# Nanobody replacements at a helical surface of a sigma-70 region 2 protein

The binder covered a helical surface of an RNA polymerase sigma-70 region 2 domain-containing protein from *Bacillus*. On this surface, aliphatic and aromatic side chains lay among acidic residues and a histidine.

Target sequence: MIRVKDIEIVEGLRKQDMLALHTAIDRYGDLIYKVVHSVLDTAHSKVLVDECVDDILLIVWYNISSYDEKRGKFRNWLISVAKFKAIDYKRKSNKVYQLQEFQQKIYVEGKNVNLTKYEGILSVNIFWEF

Starting nanobody (VHH) sequence: QVQLQESGGGLVQAGGSLRLSCAASGGTSFIRAMAWFRQAPGKAREFAAGINVRRGSTDYEDSVKGRFTISRDNAKNTMYLQMNSLKPEDTAVYYCAATKNFLGGGSFRESDFYYWGKGTQVTVSS

Co-folded model of the target and the binder:
């Protein structure tokens, strides 16, 4: 079996070549799930895990320009993105649980709090600039 | 790597029915959509039916709408195409296809499908 080098995957992603996305998933998909599971553990639903993985892939697709070969290997960048997004998902899950528990004890007046995928994407951009 | 295996093709008389199956293996957790494409002799391959794995939504080419039904058994990673009221113009090689493209909404464009079966022949005699 001939393995495509990471640099070829990265170059394809920069050109928005869908084959490069499939190749990245084929090579690193299990790693991404492993990282997400290590953060979200067995208490989180399969639906939540799958949503997190799709958000990670969305970041890879739209933010590959943030990856710099001089700063590290592509695999390590993927792990960083996956960890960051999984931690974000864990915080949102804990926040929803805490709000539900709080509302059962004390009625909280007034506001819907809407969290969006775009906040997650923005956070990843800030993460890289650190 | 995703591997797809079709079965269920064959010869059937007009008005008859067939059920095609497509078993998926290898990395199936990332499959976001599956579809059937068909290629009649001397013609380009065309979309017949598709299913979104997460949402379960389906779409059909107009000439098969109401006659074909696509479904998927998530536990078995198997997609089915129930073909009823078959016509001679349904004669084609039927290909199972899958994609990991999570960016597509309801579109089943051939260029988005990167994993393909070898195809199964369906022949409808008049």
């Amino acid at each position: 079996m001939i393995r495509v080098k990471d640099i070829e995957i990265v170059e394809g992603l920069r050109k928005q070549d869908m084959l490069a996305l499939h190749t990245a998933i084929d090579r690193y998909g299990d790693l991404i799930y492993k990282v997400v599971h290590s953060v979200l553990d067995t208490a989180h639903s399969k639906v939540l895990v799958d949503e997190c993985v799709d958000d990670i892939l969305l970041i890879v697709w739209y933010n590959i320009s943030s990856y710099d070969e001089k700063r590290g290997k592509f695999r390590n960048w993927l792990i960083s993105v996956a960890k960051f997004k999984a931690i974000d998902y864990k915080r949102k899950s804990n926040k929803v649980y805490q709000l539900q528990e709080f509302q059962q004890k004390i009625y909280v007046e007034g506001k819907n709090v809407n969290l969006t995928k775009y906040e997650g994407i923005l956070s990843v951009n800030i993460f890289w600039e650190f | 790597q995703v591997q797809l295996q079709e079965s269920g093709g064959g010869l059937v008389q007009a008005g008859g029915s067939l059920r095609l199956s497509c078993a998926a293996s290898g990395g199936t957790s990332f499959i976001r959509a599956m579809a059937w494409f068909r290629q009649a002799p001397g013609k380009a391959r065309e979309f017949a039916a598709g299913i979104n794995v997460r949402r379960g939504s389906t779409d059909y080419e107009d000439s098969v709408k109401g006659r074909f039904t696509i479904s998927r058994d998530n536990a078995k990673n198997t997609m089915y195409l129930q073909m009823n009221s078959l016509k001679p113009e349904d004669t084609a090689v039927y290909y199972c296809a899958a994609t990991k493209n999570f960016l597509g909404g309801g579109s089943f464009r051939e260029s988005d499908f990167y994993y393909w079966g070898k195809g199964t022949q369906v022949t409808v005699s008049s």

All structures and binding effects were computed from models of the complex, not measured. Residues were numbered sequentially along each chain, without an antibody numbering scheme. Each mutant was made from the best design so far, termed the incumbent.

## 1. Lysine 100 to tyrosine

Replacing lysine 100 with tyrosine in CDR3 improved predicted affinity over the starting design. The starting nanobody could not be placed reliably on the target, whereas the mutant docked with Tyr100 against target Ile25. An aromatic ring probably suited this aliphatic surface better than a flexible, charged side chain. The mutant became the incumbent.

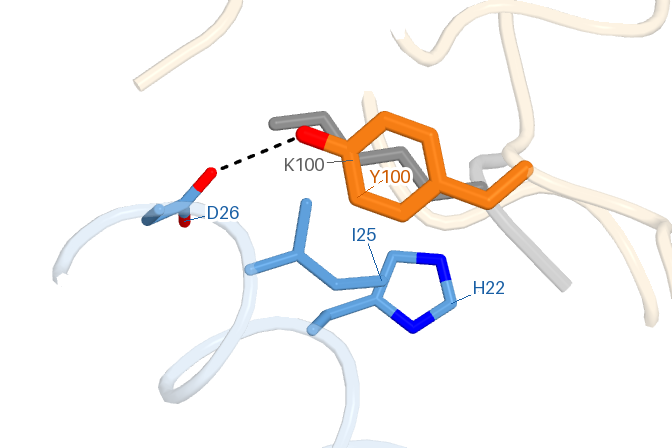
Lysine 100 to tyrosine, with the old side chain in gray, the new one in orange, and target His22, Ile25 and Asp26 in blue. Here and below, any dashes link polar atoms that lie close in one sampled model; a bond that most other predictions lack is treated as absent in the text.

## 2. Phenylalanine 102 to glycine

The binder with phenylalanine 102 changed to glycine was expected to bind less avidly than the incumbent. Phe102, in CDR3, had rested on target Leu57 and Leu58, and the mutant had no dependable binding orientation. Glycine removed the nonpolar cover for these leucines and may also have loosened the loop. Phe102 was retained.

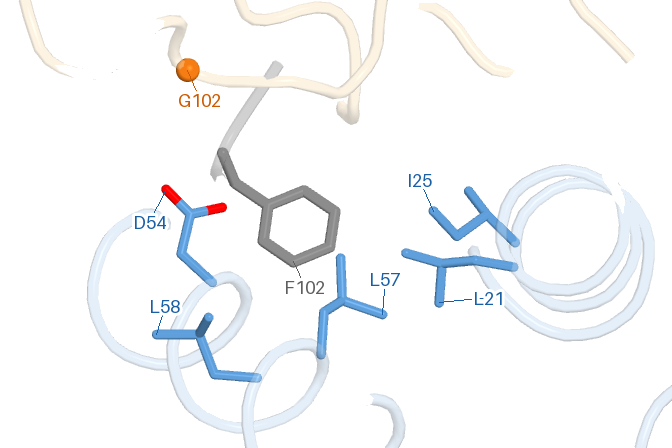
Phenylalanine 102 to glycine, laid onto the earlier pose, with target Leu21, Ile25, Asp54, Leu57 and Leu58.

## 3. Serine 29 to arginine

Serine 29 to arginine, in CDR1, gave a better predicted binder. Ser29 had packed against target Tyr33 and made a backbone hydrogen bond to it. Arg29 kept the packing and exchanged the hydrogen bond for a salt bridge with target Asp30.

In CDR3, Thr99 gained a hydrogen bond to target His22, Tyr100 gained a backbone hydrogen bond to the same histidine, and Leu103 reached target Tyr62. The benefit may therefore have come from both charge pairing and better seating of CDR3. Arg29 was carried forward.

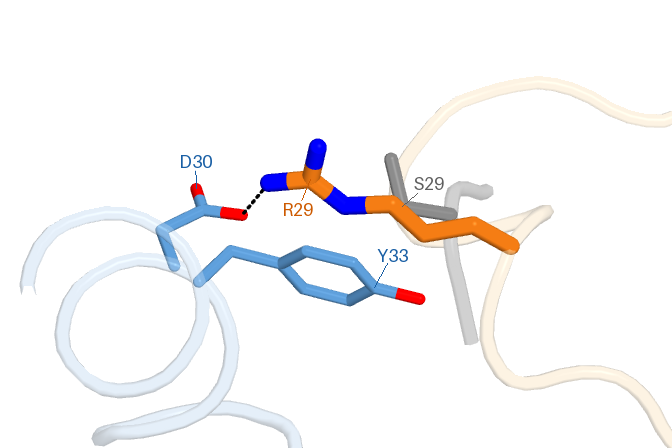
Serine 29 to arginine, with target Asp30 and Tyr33.

## 4. Tyrosine 100 to tryptophan and phenylalanine 102 to arginine

Changing tyrosine 100 to tryptophan and phenylalanine 102 to arginine caused a large decline in predicted affinity. Tyr100 had lain against target His22 and Ile25 and hydrogen-bonded to Asp26, while Phe102 had covered target Leu21, Leu57 and Leu58. The mutant could not be docked with confidence. Tryptophan lacked the hydroxyl and arginine brought charge to a leucine patch, so either could have been responsible. Neither was kept.

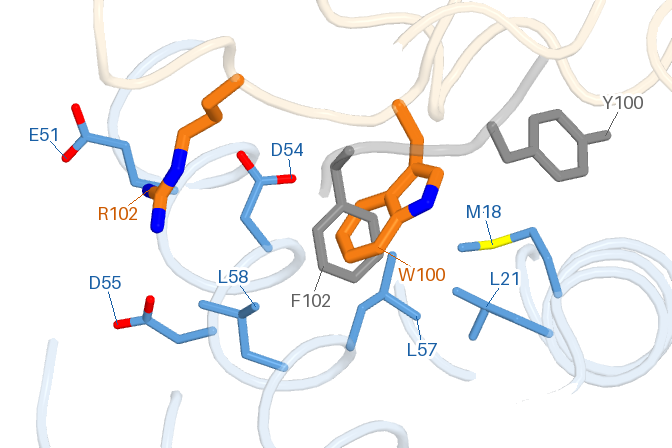
Tyrosine 100 to tryptophan and phenylalanine 102 to arginine, with target residues including Leu21, Asp54, Leu57 and Leu58.

## 5. Tyrosine 114 to phenylalanine

With tyrosine 114 changed to phenylalanine, the binder was expected to bind about as avidly as the incumbent. Either ring at this CDR3 position sat against target Met18, Leu19 and His22, suggesting that the hydroxyl contributed little. Tyr114 stayed.

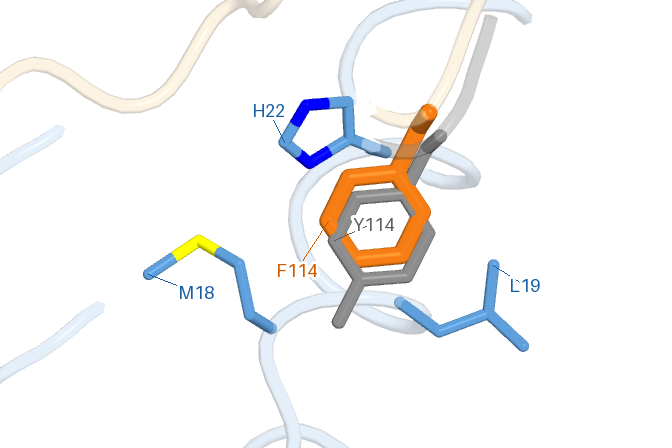
Tyrosine 114 to phenylalanine, with target Met18, Leu19 and His22.

## 6. Threonine 99 to serine

Threonine 99 to serine, in CDR3, yielded a worse predicted binder. Thr99 had hydrogen-bonded to target His22, but Ser99 only grazed it, and binder Tyr114 lost contact with target Met18. Since both side chains carried a hydroxyl, the methyl branch of threonine may have held that group in position. The replacement was discarded.

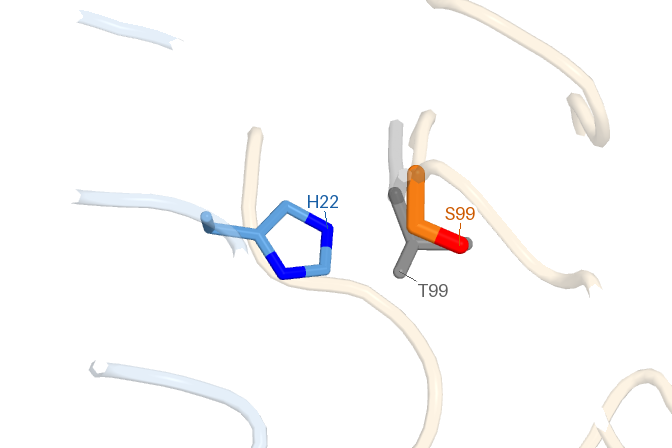
Threonine 99 to serine, with target His22.

## 7. Arginine 32 to lysine

Replacing arginine 32 with lysine in CDR1 raised modelled affinity above that of the incumbent. Both residues formed a salt bridge with target Asp54. The binder shifted, however, and lost the bridge from Arg29 to target Asp30 and the contact of Leu103 with target Tyr62. These contacts did not explain the improvement. Lys32 was carried forward.

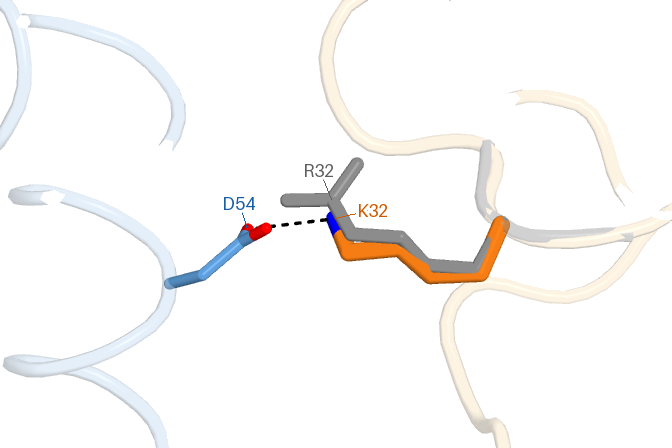
Arginine 32 to lysine, with target Asp54 and the old binder laid onto the new pose.

## 8. Tyrosine 114 to phenylalanine, in the Lys32 background

The binder with tyrosine 114 changed to phenylalanine was again expected to bind about as avidly as the incumbent. Although the pose moved, the ring remained on target Met18, Leu19 and His22, consistent with a dispensable hydroxyl. The incumbent was unchanged.

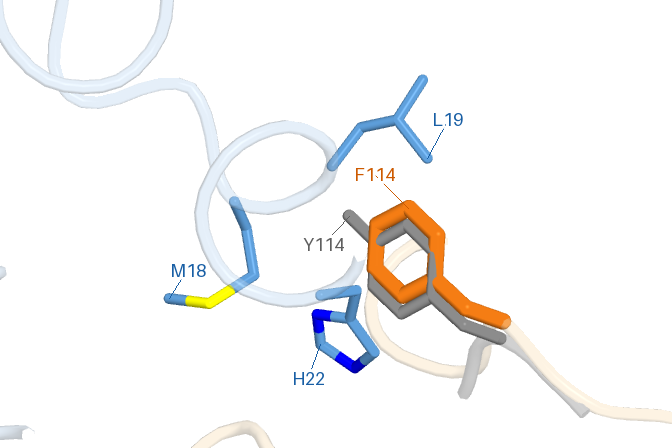
Tyrosine 114 to phenylalanine, with target Met18, Leu19 and His22.

## 9. Phenylalanine 30 to aspartate and tyrosine 100 to serine

Phenylalanine 30 to aspartate, combined with tyrosine 100 to serine, produced a far worse predicted binder. Phe30, in CDR1, had packed against target Ile25, Gly29 and Val53, sharing Ile25 with binder Tyr100. Without these rings, no convincing complex emerged. Lost packing and repulsion of the new aspartate by the acidic surface were both plausible causes, but the replacements were not separated. Both were discarded.

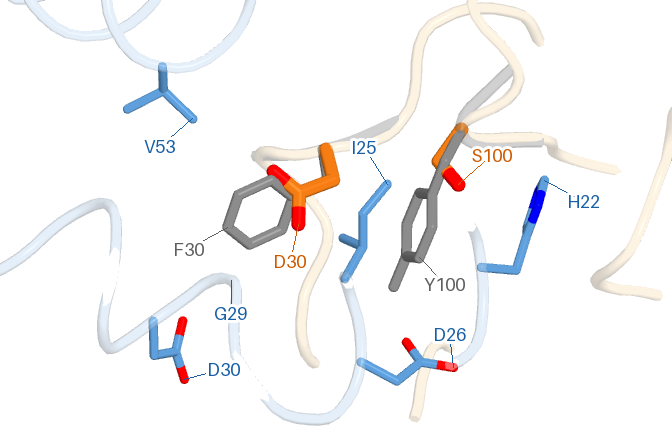
Phenylalanine 30 to aspartate and tyrosine 100 to serine, laid onto the earlier pose, with target His22, Ile25, Asp26, Gly29, Asp30 and Val53.

## 10. Tyrosine 115 to serine

Changing tyrosine 115 to serine in CDR3 sharply lowered predicted affinity. Tyr115 had leaned on target His22 and hydrogen-bonded to target Asp26, and the placement of the mutant was uncertain. Serine kept a hydroxyl but presumably lacked the reach and packing surface of the ring. Tyr115 was retained.

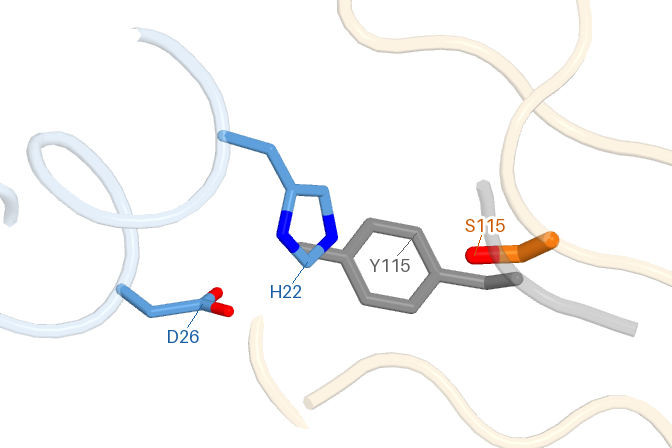
Tyrosine 115 to serine, with target His22 and Asp26.

## 11. Tyrosine 100 to threonine

The binder with tyrosine 100 changed to threonine was expected to bind far less avidly than the incumbent. Tyr100 had packed against target His22 and Ile25, with a backbone hydrogen bond to His22 and a hydrogen bond to Asp26. Its replacement alone left no reliable pose. Threonine was probably too short to cover the isoleucine and also reach the aspartate. Tyr100 stayed.

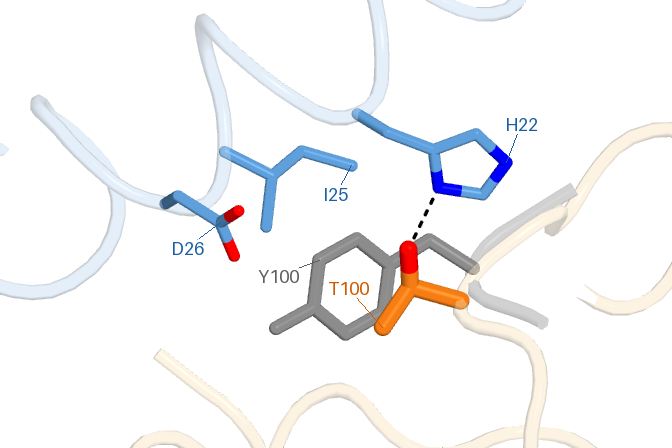
Tyrosine 100 to threonine, with target His22, Ile25 and Asp26.

## 12. Phenylalanine 102 to methionine and tyrosine 114 to phenylalanine

Phenylalanine 102 to methionine, together with tyrosine 114 to phenylalanine, gave a better predicted binder. In the incumbent, Phe102 had come to lie on target Val124 and Trp128, away from its earlier leucine partners. The mutant shifted so that Met102 met target Leu58 and Leu103 regained target Tyr62. Phe114 preserved the contacts with target Met18, Leu19 and His22.

Because Phe114 alone had been neutral in this same incumbent, methionine was the likelier source of the gain, perhaps because its flexible nonpolar chain fitted the helix more easily. Both replacements were carried forward.

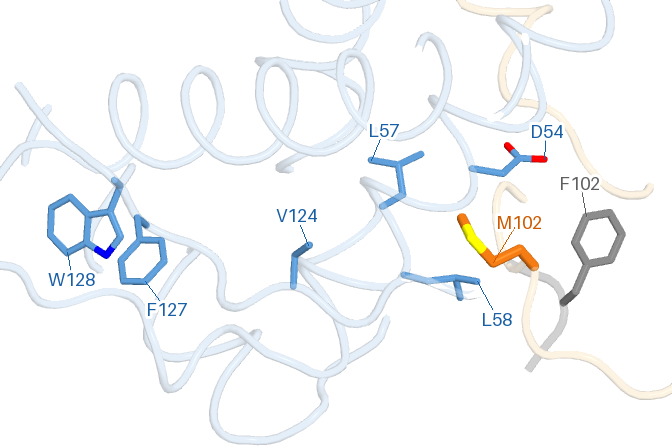
Phenylalanine 102 to methionine, with target Asp54, Leu57, Leu58, Val124, Phe127 and Trp128.

## 13. Phenylalanine 114 to leucine

Replacing phenylalanine 114 with leucine brought a steep decline in computed affinity. Leu114 still touched target Leu19 and His22 but no longer reached Met18, and binder Leu103 lost target Trp61 and Tyr62. Hydrophobicity alone appeared insufficient here: the broad ring of phenylalanine or tyrosine may have been needed to span the patch. Phe114 was retained.

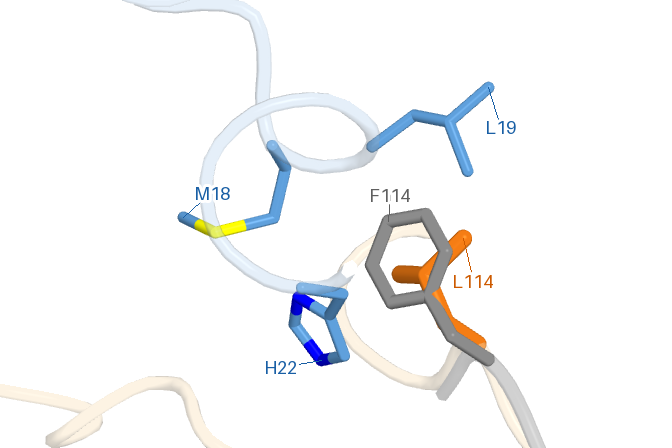
Phenylalanine 114 to leucine, with target Met18, Leu19 and His22.

## 14. Lysine 32 to alanine and tyrosine 100 to aspartate

With lysine 32 changed to alanine and tyrosine 100 to aspartate, the binder was expected to bind much less avidly than the incumbent. Ala32 lost the salt bridge to target Asp54 and found no consistent partner. Asp100 still contacted target His22 and Ile25 and hydrogen-bonded to the histidine, but no longer engaged target Asp26.

Elsewhere, binder Gln1 left target Asp26, Met102 left target Leu58, and Thr99 lost its hydrogen bond to target His22. New packing of Phe30 on target Tyr33, and of Asn101 and Leu103 on target Leu21, did not compensate. Both replacements made the binder more negative against an acidic surface, so either may have contributed. Neither was kept.

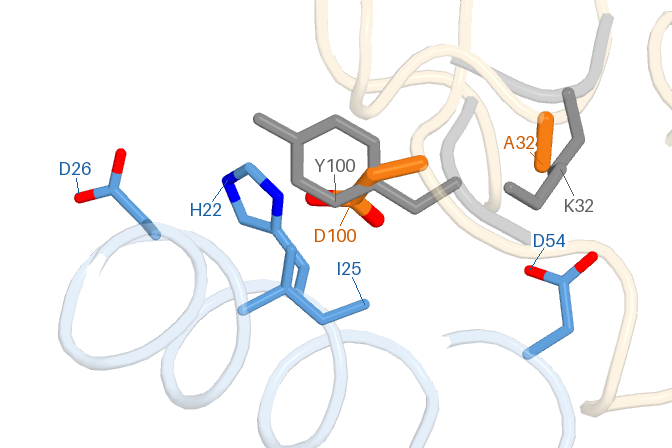
Lysine 32 to alanine and tyrosine 100 to aspartate, with target His22, Ile25, Asp26 and Asp54.

## 15. Arginine 29 to isoleucine

Arginine 29 to isoleucine resulted in a far worse predicted binder. Both side chains rested on target Tyr33. Binder Phe30 gained contact with target Leu57, while Tyr100 lost its packing on target Asp26 and Leu103 lost target Tyr62. The salt bridge to target Asp30 was already absent from the incumbent, so the local contacts did not explain the decline. Arginine may have supplied longer-range attraction to the acidic surface. Arg29 stayed.

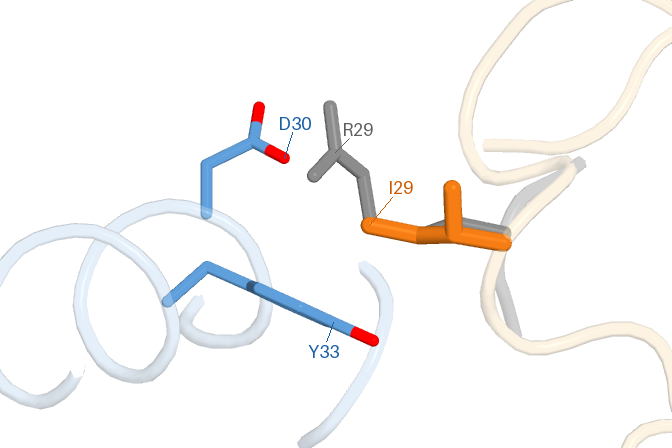
Arginine 29 to isoleucine, with target Asp30 and Tyr33.

## Final design

Mutant 12 was the best design overall, with a confidently modelled interface and far better predicted binding than the start. It carried serine 29 to arginine, arginine 32 to lysine, lysine 100 to tyrosine, phenylalanine 102 to methionine and tyrosine 114 to phenylalanine.

Final sequence: QVQLQESGGGLVQAGGSLRLSCAASGGTRFIKAMAWFRQAPGKAREFAAGINVRRGSTDYEDSVKGRFTISRDNAKNTMYLQMNSLKPEDTAVYYCAATYNMLGGGSFRESDFFYWGKGTQVTVSS

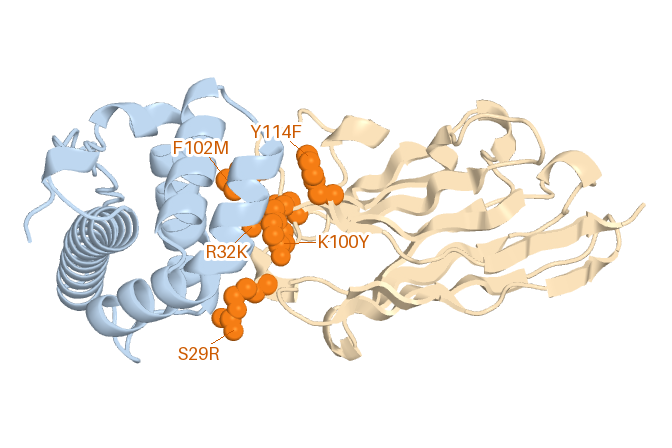
The whole final complex, with the target in pale blue, the binder in pale orange, and side chains that differ from the start as orange spheres.

## What the predictions favored

The predictions favored a CDR3 that surrounded target His22 with aromatic rings. Tyrosine suited binder positions 100 and 115, where it also hydrogen-bonded to target Asp26. Either phenylalanine or tyrosine served at 114, over target Met18 and Leu19, and threonine was preferred to serine at 99.

Nonpolar side chains covered the neighboring surface. Binder Met102 and Leu103 lay on the patch formed by target Leu58, Trp61 and Tyr62, and binder Phe30 lay on target Ile25 and Gly29. In CDR1, the models favored arginine at 29, beside target Tyr33, and lysine at 32, which joined the unchanged Arg54 of CDR2 in pairing with target Asp54.

The predictions argued against smaller, nonaromatic residues at 100, 114 or 115, glycine at 102 and isoleucine at 29. On the weaker evidence of double mutants, they also disfavored aspartate at 30 or 100, alanine at 32, tryptophan at 100 and arginine at 102.